# Fitting a minibinder to exodeoxyribonuclease V

A phenylalanine on one of the target's helices marks this site, which also includes several tyrosines, a cluster of acidic residues and a number of loops. The target is exodeoxyribonuclease V from Bacteroidota, possibly a single domain of it, and its partner is a 90-residue helical minibinder.

Target sequence: MILAFDTYYFDQKAKTVCLEFSQWNEDKNFKVYTEIIENVEEYIPGEFYKRELPCIVSLLNKIDLSTIDVIVVDGFVYLNDDQKFGLGGYLYEKLNKHIPIIGVAKTNFASIENNKKAIFRGDSKKPLYITSIGIDLEEAYKKVESMHGDFRMPTLLKELDRLTKENV

Starting binder: SLEDHLIVFMEAVQIKYKTPPADRARFREQAAEEFAKFRRWVESGGPGGTLRLVPLLDPLQRALARVLRAPDDDDEALDEFRRQIAAMRQ

Predicted structure:
Amino acid sequence: MILAFDTYYFDQKAKTVCLEFSQWNEDKNFKVYTEIIENVEEYIPGEFYKRELPCIVSLLNKIDLSTIDVIVVDGFVYLNDDQKFGLGGYLYEKLNKHIPIIGVAKTNFASIENNKKAIFRGDSKKPLYITSIGIDLEEAYKKVESMHGDFRMPTLLKELDRLTKENV
Amino acid sequence: SLEDHLIVFMEAVQIKYKTPPADRARFREQAAEEFAKFRRWVESGGPGGTLRLVPLLDPLQRALARVLRAPDDDDEALDEFRRQIAAMRQ
């Protein structure tokens, strides 16, 4: 099984959504997990992962991880070629390195040249940027590239984004 | 380091897309405070000859402020910010 996470912040709250699905090319057969956490601390500059990581871990505690092969997060595993961790790197360590993490980012903000793959989907001229830990980068980007849809964003990652913003 | 400072500004832009427009005023203030720290670091002549970055400070500050206030579909504001980040890294 595959998990994909995203979080949205509003009114001192965090809405975390997780999609669980069985095949990378899946378009409509998925399970949804949702949690709203109240009294979330304000964003602290330079500490982006410190607010989002607990939200993801909290929802993970409600999921049977014994069947989970990989987790997809919005953003980066590494922020540079010296293995400075982004959100995905910290999640991997929090899970005791037992579950591979794939980071999918829409923008090339990280100073990475060697531990990142740009992929192009559909007719888009704007790539997705793939990072990974616990799984080979070539395997990781091929899996994301194979996801359902004819657009830059895979169908399920677009649905995930929509669900995080729904009714907020 | 330069990269540590630039990461702060790039993360502020990522947080924008995870925050409703009505709730963005506070983190725009925080980004401005972090930019003031960055300006002081650059102007102090820190490690690596930071004074060469002084001409790039105002363009980056304007691009950051613009992208954090812009609608989420304003690709030009985002692209200008990316260009100013790239200019700092050259």
């Amino acid at each position: 099984m595959i998990l994909a996470f995203d979080t949205y912040y509003f009114d001192q709250k965090a809405k975390t959504v997780c999609l669980e699905f069985s095949q990378w090319n899946e378009d409509k057969n998925f399970k949804v997990y949702t949690e709203i956490i109240e009294n979330v601390e304000e964003y602290i500059p330079g500490e982006f992962y410190k607010r989002e990581l607990p939200c993801i871990v909290s929802l993970l505690n409600k999921i049977d991880l014994s069947t989970i092969d990989v987790i997809v997060v919005d953003g980066f595993v590494y922020l540079n070629d010296d293995q400075k961790f982004g959100l995905g790197g910290y999640l991997y360590e929090k899970l005791n390195k037992h579950i591979p993490i794939i980071g999918v980012a829409k923008t090339n903000f990280a100073s990475i040249e060697n531990n990142k793959k740009a992929i192009f989907r559909g007719d888009s001229k704007k790539p997705l940027y793939i990072t990974s830990i616990g799984i080979d980068l070539e395997e990781a980007y091929k899996k994301v590239e194979s996801m359902h849809g004819d657009f830059r964003m895979p169908t399920l990652l677009k649905e995930l984004d929509r669900l995080t913003k729904e009714n907020v | 380091s330069l990269e540590d400072h630039l990461i702060v500004f790039m993360e502020a832009v990522q947080i924008k897309y995870k925050t409703p427009p009505a709730d963005r005023a506070r983190f725009r203030e925080q980004a401005a405070e972090e930019f003031a720290k960055f300006r002081r670091w650059v102007e102090s002549g820190g490690p690596g000859g930071t004074l060469r970055l002084v001409p790039l400070l105002d363009p980056l500050q304007r691009a950051l402020a613009r992208v954090l206030r812009a609608p989420d579909d304003d690709d030009e504001a985002l692209d200008e910010f990316r260009r100013q980040i790239a200019a700092m890294r050259q």

All structures here are computer models, and every effect on binding is predicted from them, not measured. Residues belong to the binder unless identified as the target's.

## Step 1: D to Q at position 4, R to K at position 26

Problem: D4 in helix 1 forms a salt bridge with target K84, and R26 in helix 2 forms one with target E42. What happens to binding if we go with glutamine at 4 and lysine at 26?

Solution: Predicted binding is roughly unchanged, so neither substitution is kept. Q4 makes no lasting contact, while K26, still positive, preserves the bridge to target E42. Elsewhere, E11 gains a hydrogen bond to the backbone of target G46.

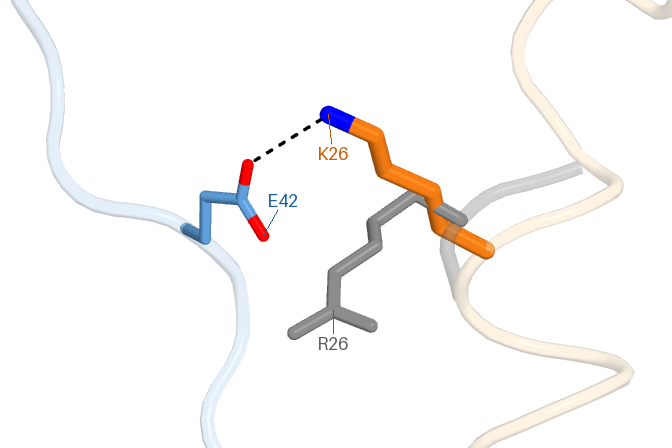
R to K at position 26 beside target E42, with the old side chain gray, the new one orange and target residues blue. Here and below, any dashes link polar atoms that lie close in one sampled model; the discussion ignores those that don't recur across predictions.

## Step 2: D to Y at position 75

Problem: D75 in helix 4 pairs its charge with target K126. How would tyrosine change the binder's engagement?

Solution: Modelled engagement stays about level, and D75 remains. Tyrosine only grazes target K126, but D79 takes over the salt bridge, which may cover the loss.

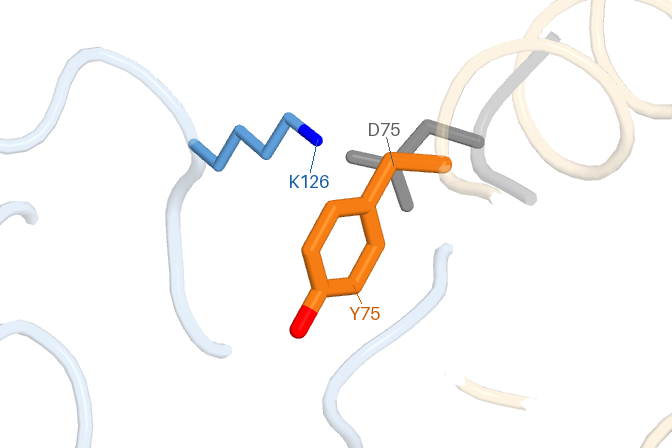
D to Y at position 75, with target K126.

## Step 3: R to A at position 26

Problem: Suppose R26, the partner of target E42, shrinks to alanine. Which way would binding move?

Solution: Probably nowhere: the prediction is flat, and R26 stays. Alanine loses touch with the target, while E11 and K18 gain hydrogen bonds to the backbones of target G46 and T7, respectively. The salt bridge appears dispensable.

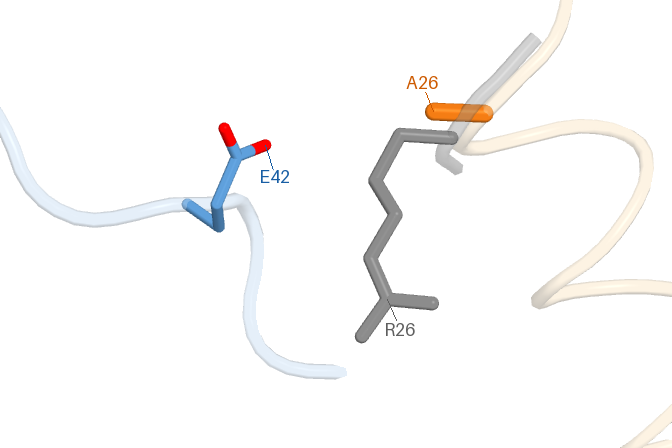
R to A at position 26, with target E42.

## Step 4: I to N at position 7

Problem: I7 in helix 1 rests against target L79 and K84. Plainly put, does polar asparagine help or harm?

Solution: Neither, in the model, so I7 stays. Asparagine only brushes those residues. E11 again bonds to the backbone of target G46, perhaps offsetting the looser fit.

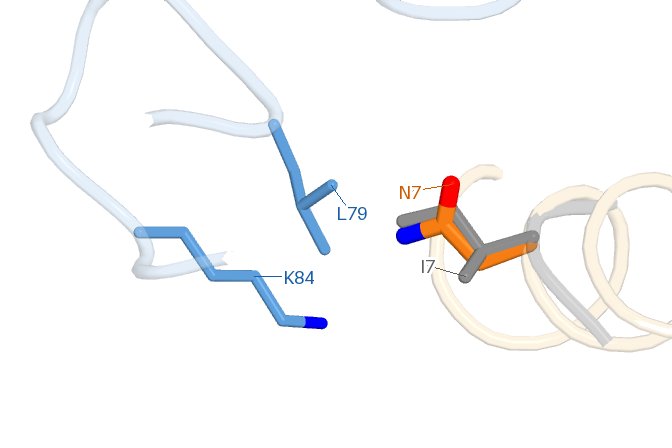
I to N at position 7, with target L79 and K84.

## Step 5: I to D at position 15

Problem: I15 in helix 1 lies against the rings of target Y43 and F48. How does an aspartate variant compare with the best design so far?

Solution: Its predicted affinity falls short, and it is dropped. The model finds no reliable placement for this binder, so new contacts cannot be read. A likely cause is the cost of stripping water from a charged group to set it against aromatic rings.

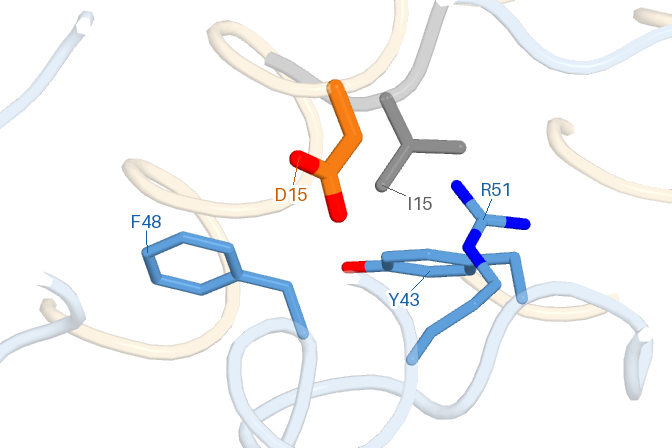
I to D at position 15, with target Y43, F48 and R51.

## Step 6: D to Y at position 23

Problem: D23, in the loop after helix 1, lightly contacts target F10 and D11. Is tyrosine beneficial, detrimental or neutral?

Solution: Neutral, by prediction. Y23 settles against target D11 and removes a negative charge from its vicinity, yet the closer contact brings no evident gain. The starting binder is still the best design so far.

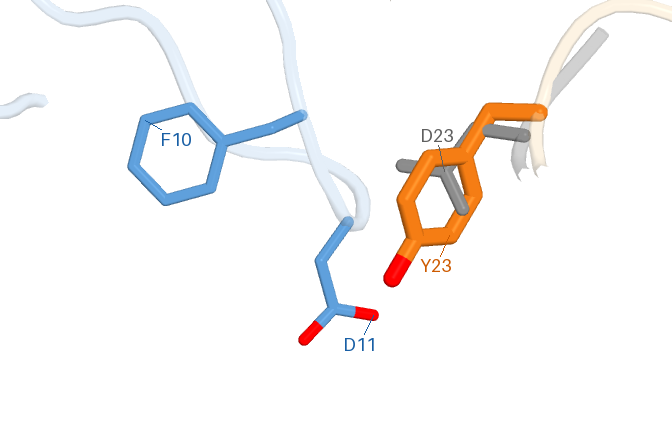
D to Y at position 23, with target F10 and D11.

## Step 7: R to Y at position 89

Problem: R89, near the end of helix 4, leans on target S111. What happens to binding with tyrosine there?

Solution: Predicted binding improves, and Y89 is carried forward. It covers target A110 as well as S111, suggesting that a flat ring suits this loop better than a flexible, charged chain. Other shifts may contribute: E3 gains a hydrogen bond to target N80, and D79 a salt bridge to target K126. Meanwhile D4 loses its bridge to target K84, and Q14 leaves target F109.

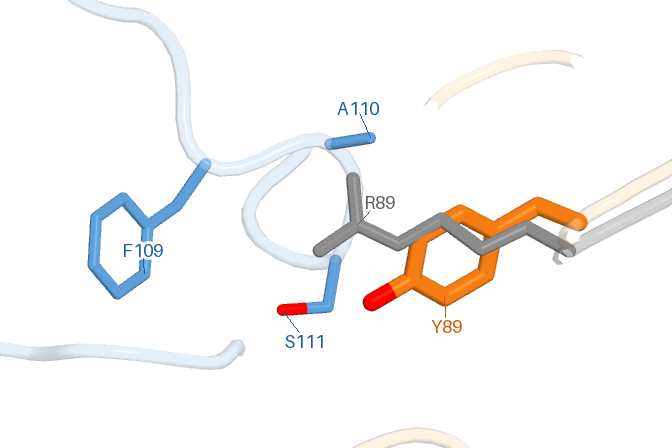
R to Y at position 89, with target F109, A110 and S111.

## Step 8: P to A at position 20

Problem: P20, in the loop after helix 1, sits against Y8 and F10 on a target strand. How would alanine change engagement?

Solution: It strengthens modelled engagement, and A20 joins Y89. Alanine keeps both aromatic contacts and adds a backbone-to-backbone hydrogen bond with target Y9. Proline has no amide hydrogen to donate, which plausibly explains the difference. Nearby, D23 now meets target F10 and bonds to the backbone of target D11, although E3 loses its hydrogen bond to target S111.

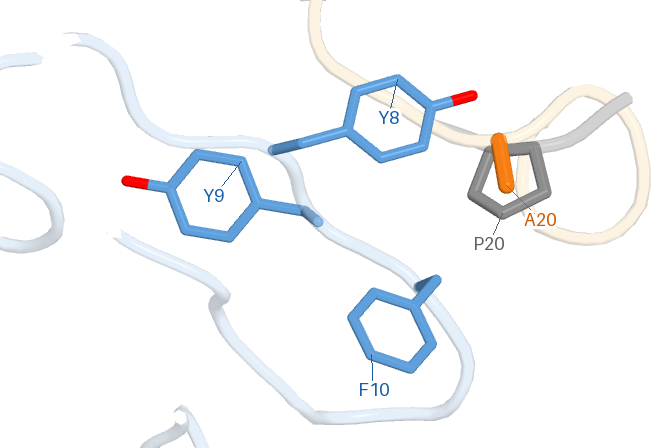
P to A at position 20, with target Y8, Y9 and F10.

## Step 9: A to L at position 20

Problem: A20 touches target Y8 and F10 and bonds to target Y9. If the best design so far acquires leucine here, where does binding go?

Solution: It is expected to stay flat, so A20 remains. Leucine keeps those contacts and adds a backbone hydrogen bond to target Y8, but D23 slips off target F10. Gain and loss may cancel.

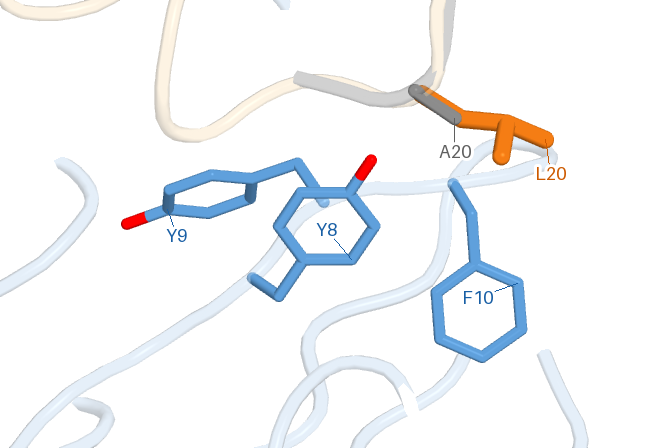
A to L at position 20, with target Y8, Y9 and F10.

## Step 10: D to E at position 4

Problem: D4 now only skims target K84. Does the longer glutamate help or harm?

Solution: Neither, as computed, and D4 stays. Despite its reach, E4 finds no stable partner, which fits the earlier hint that this position contributes little.

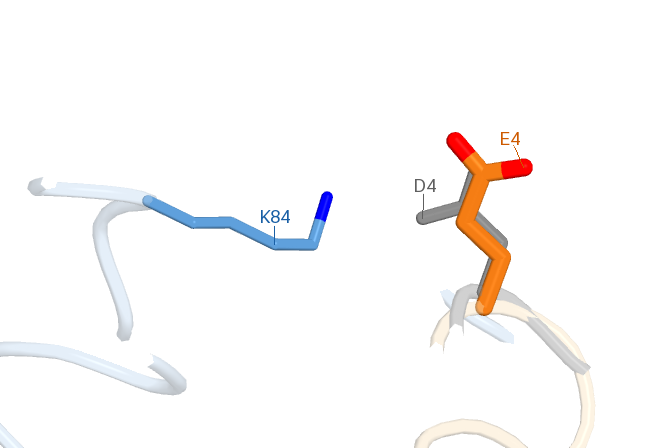
D to E at position 4, with target K84.

## Step 11: R to Y at position 82

Problem: R82 in helix 4 makes glancing contact with target N108 and Y129. How does a tyrosine variant compare in affinity?

Solution: It closely matches the best design so far in predicted affinity and is not kept. The ring lies against target T107 and N108, and the contacts do not explain why this earns nothing.

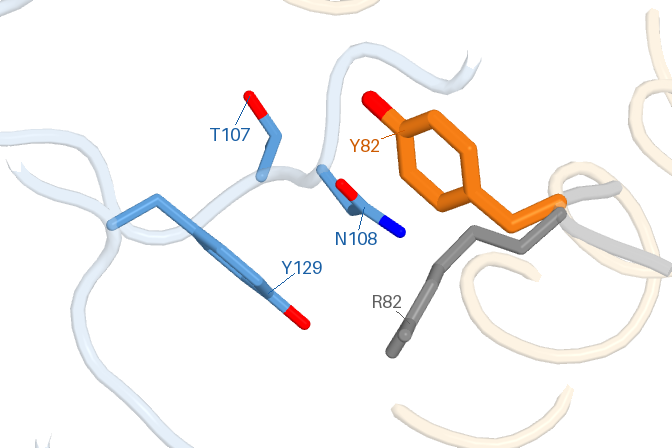
R to Y at position 82, with target T107, N108 and Y129.

## Step 12: Q to K at position 14

Problem: Q14 in helix 1 now rests on target F48. Which label fits lysine: beneficial, detrimental or neutral?

Solution: The prediction is neutral, so Q14 stays. Lysine holds that contact and bonds to the backbone of target D74. E11 gains hydrogen bonds to target Y43 and F48 but leaves target F109, and L78 leaves target T107. The interface seems to trade contacts evenly.

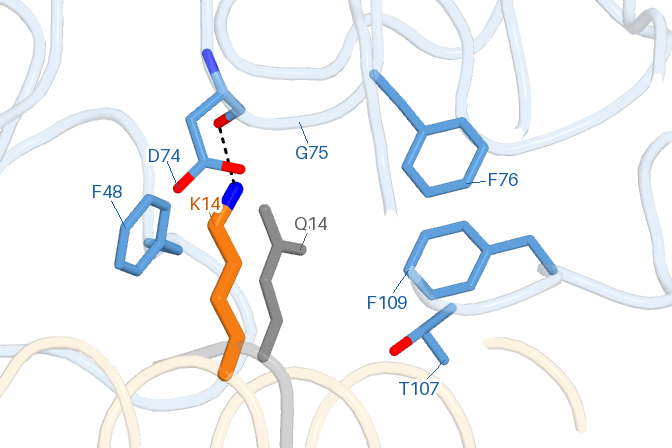
Q to K at position 14, with target residues including F48, D74 and F109.

## Step 13: A to I at position 20

Problem: A20 lies along target Y8, Y9 and F10. What happens if we choose branched isoleucine?

Solution: Very little changes in predicted binding, and A20 is retained. Isoleucine behaves like leucine, bonding to target Y8 and Y9 while D23 loses target F10, and it also reaches target V168. The available backbone amide probably matters more than side-chain size.

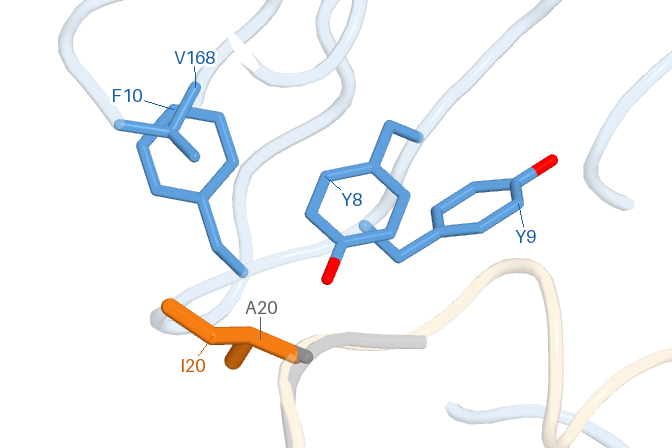
A to I at position 20, with target Y8, Y9, F10 and V168.

## Step 14: I to A at position 15, R to E at position 82

Problem: I15 presses against target Y43 and F48, while R82 grazes target N108 and Y129. How would alanine at 15 together with glutamate at 82 change engagement?

Solution: The pair strengthens predicted engagement, and both are carried forward. A15 still touches both rings, and E82 lies against target N108 and bonds to its backbone. E11 gains a backbone hydrogen bond to target Y43. K18 nestles against target E52 and switches a hydrogen bond from the backbone of target T7 to that of target D74, while D75 loses its bridge to target K126.

A smaller nonpolar residue may let helix 1 seat more closely, and glutamate may steady helix 4. Neither substitution is tested alone, so neither can take the credit.

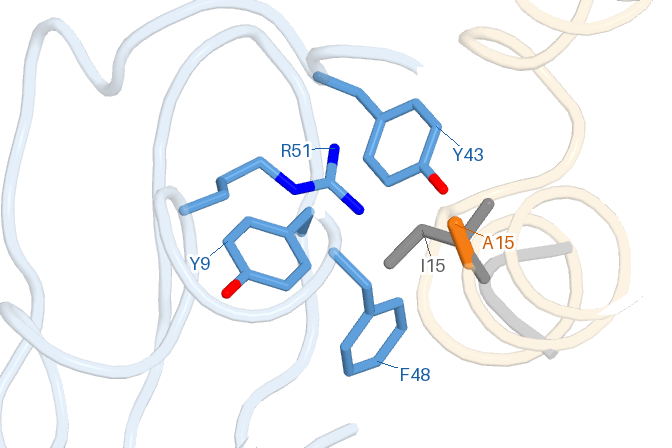
I to A at position 15, with target Y9, Y43, F48 and R51.

## Step 15: Q to E at position 14, A to E at position 65

Problem: Q14 contacts target F48, whereas A65 in helix 3 has no regular target partner. If both become glutamate, which way does binding move?

Solution: Probably nowhere, according to the model, and neither is kept. E14 stays on target F48 but brings its charge near target D74, a potential repulsion that appears tolerated. E65 remains out of contact.

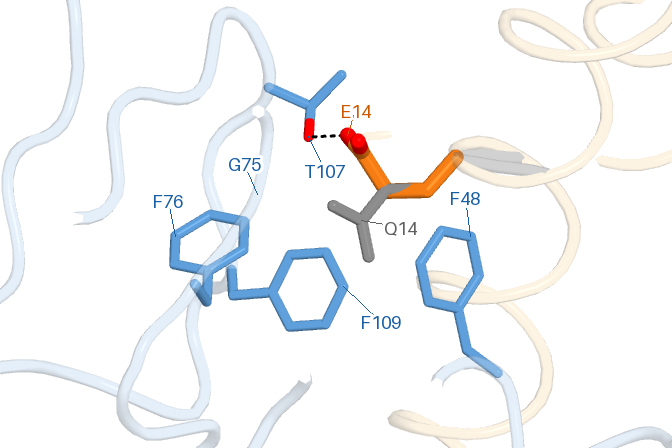
Q to E at position 14, with target residues including F48, G75 and F76.

## Step 16: Q to L at position 14

Problem: Q14 offers target F48 a polar side chain. Does hydrophobic leucine help or harm?

Solution: Neither, really: predicted binding is about the same, and Q14 stays. Leucine touches target F76 as well as F48. Every residue tried here keeps the contact with target F48, which may be why they fare alike.

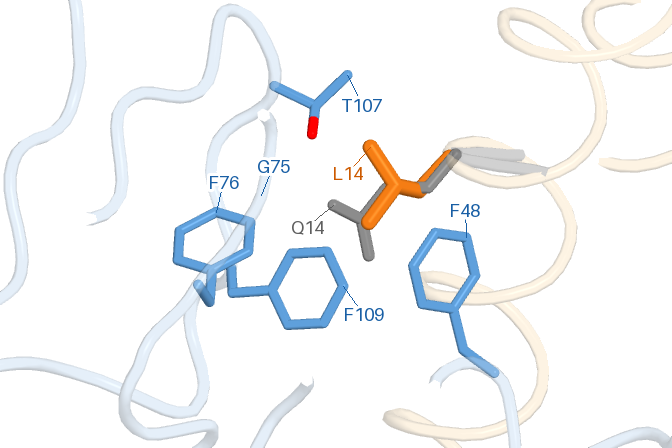
Q to L at position 14, with target residues including F48 and F76.

## The resulting design

The best design overall comes from step 14 and carries A15, A20, E82 and Y89. Its predicted binding is far better than that of the starting binder, and its interface is modelled with confidence.

Final binder: SLEDHLIVFMEAVQAKYKTAPADRARFREQAAEEFAKFRRWVESGGPGGTLRLVPLLDPLQRALARVLRAPDDDDEALDEFERQIAAMYQ

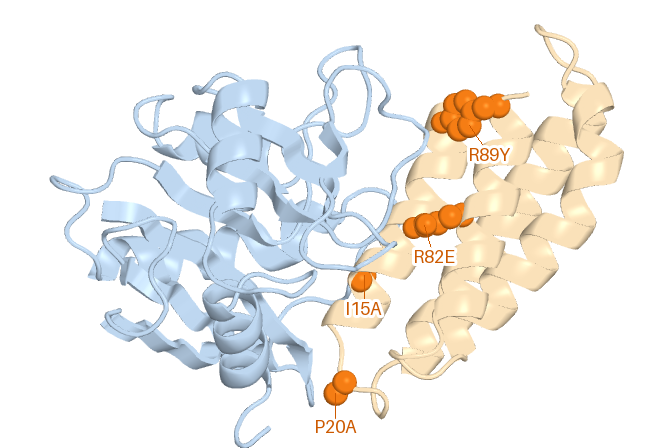
The whole final complex, with the target pale blue, the binder pale orange and side chains that differ from the start as orange spheres.

## What this target wants

The predictions favor a first helix that lays M10, E11, Q14 and A15 across the target's aromatic Y43, F48 and F109. K18 bridges to the target's acidic D6, E52 and D74 and looks like an anchor, although it is never varied. Position 15 suits a nonpolar residue, and alanine is enough, at least alongside an E82 that bonds to target N108.

At position 20, the models favor a backbone free to pair with target Y9, with alanine serving as well as larger hydrophobic residues. At 89, they prefer tyrosine to arginine against target A110 and S111.

The choices to avoid are aspartate at 15 and proline at 20. Positions 4, 7, 14, 23, 26 and 75 tolerate the substitutions tried, so an extra contact there is not by itself a reason to expect tighter binding.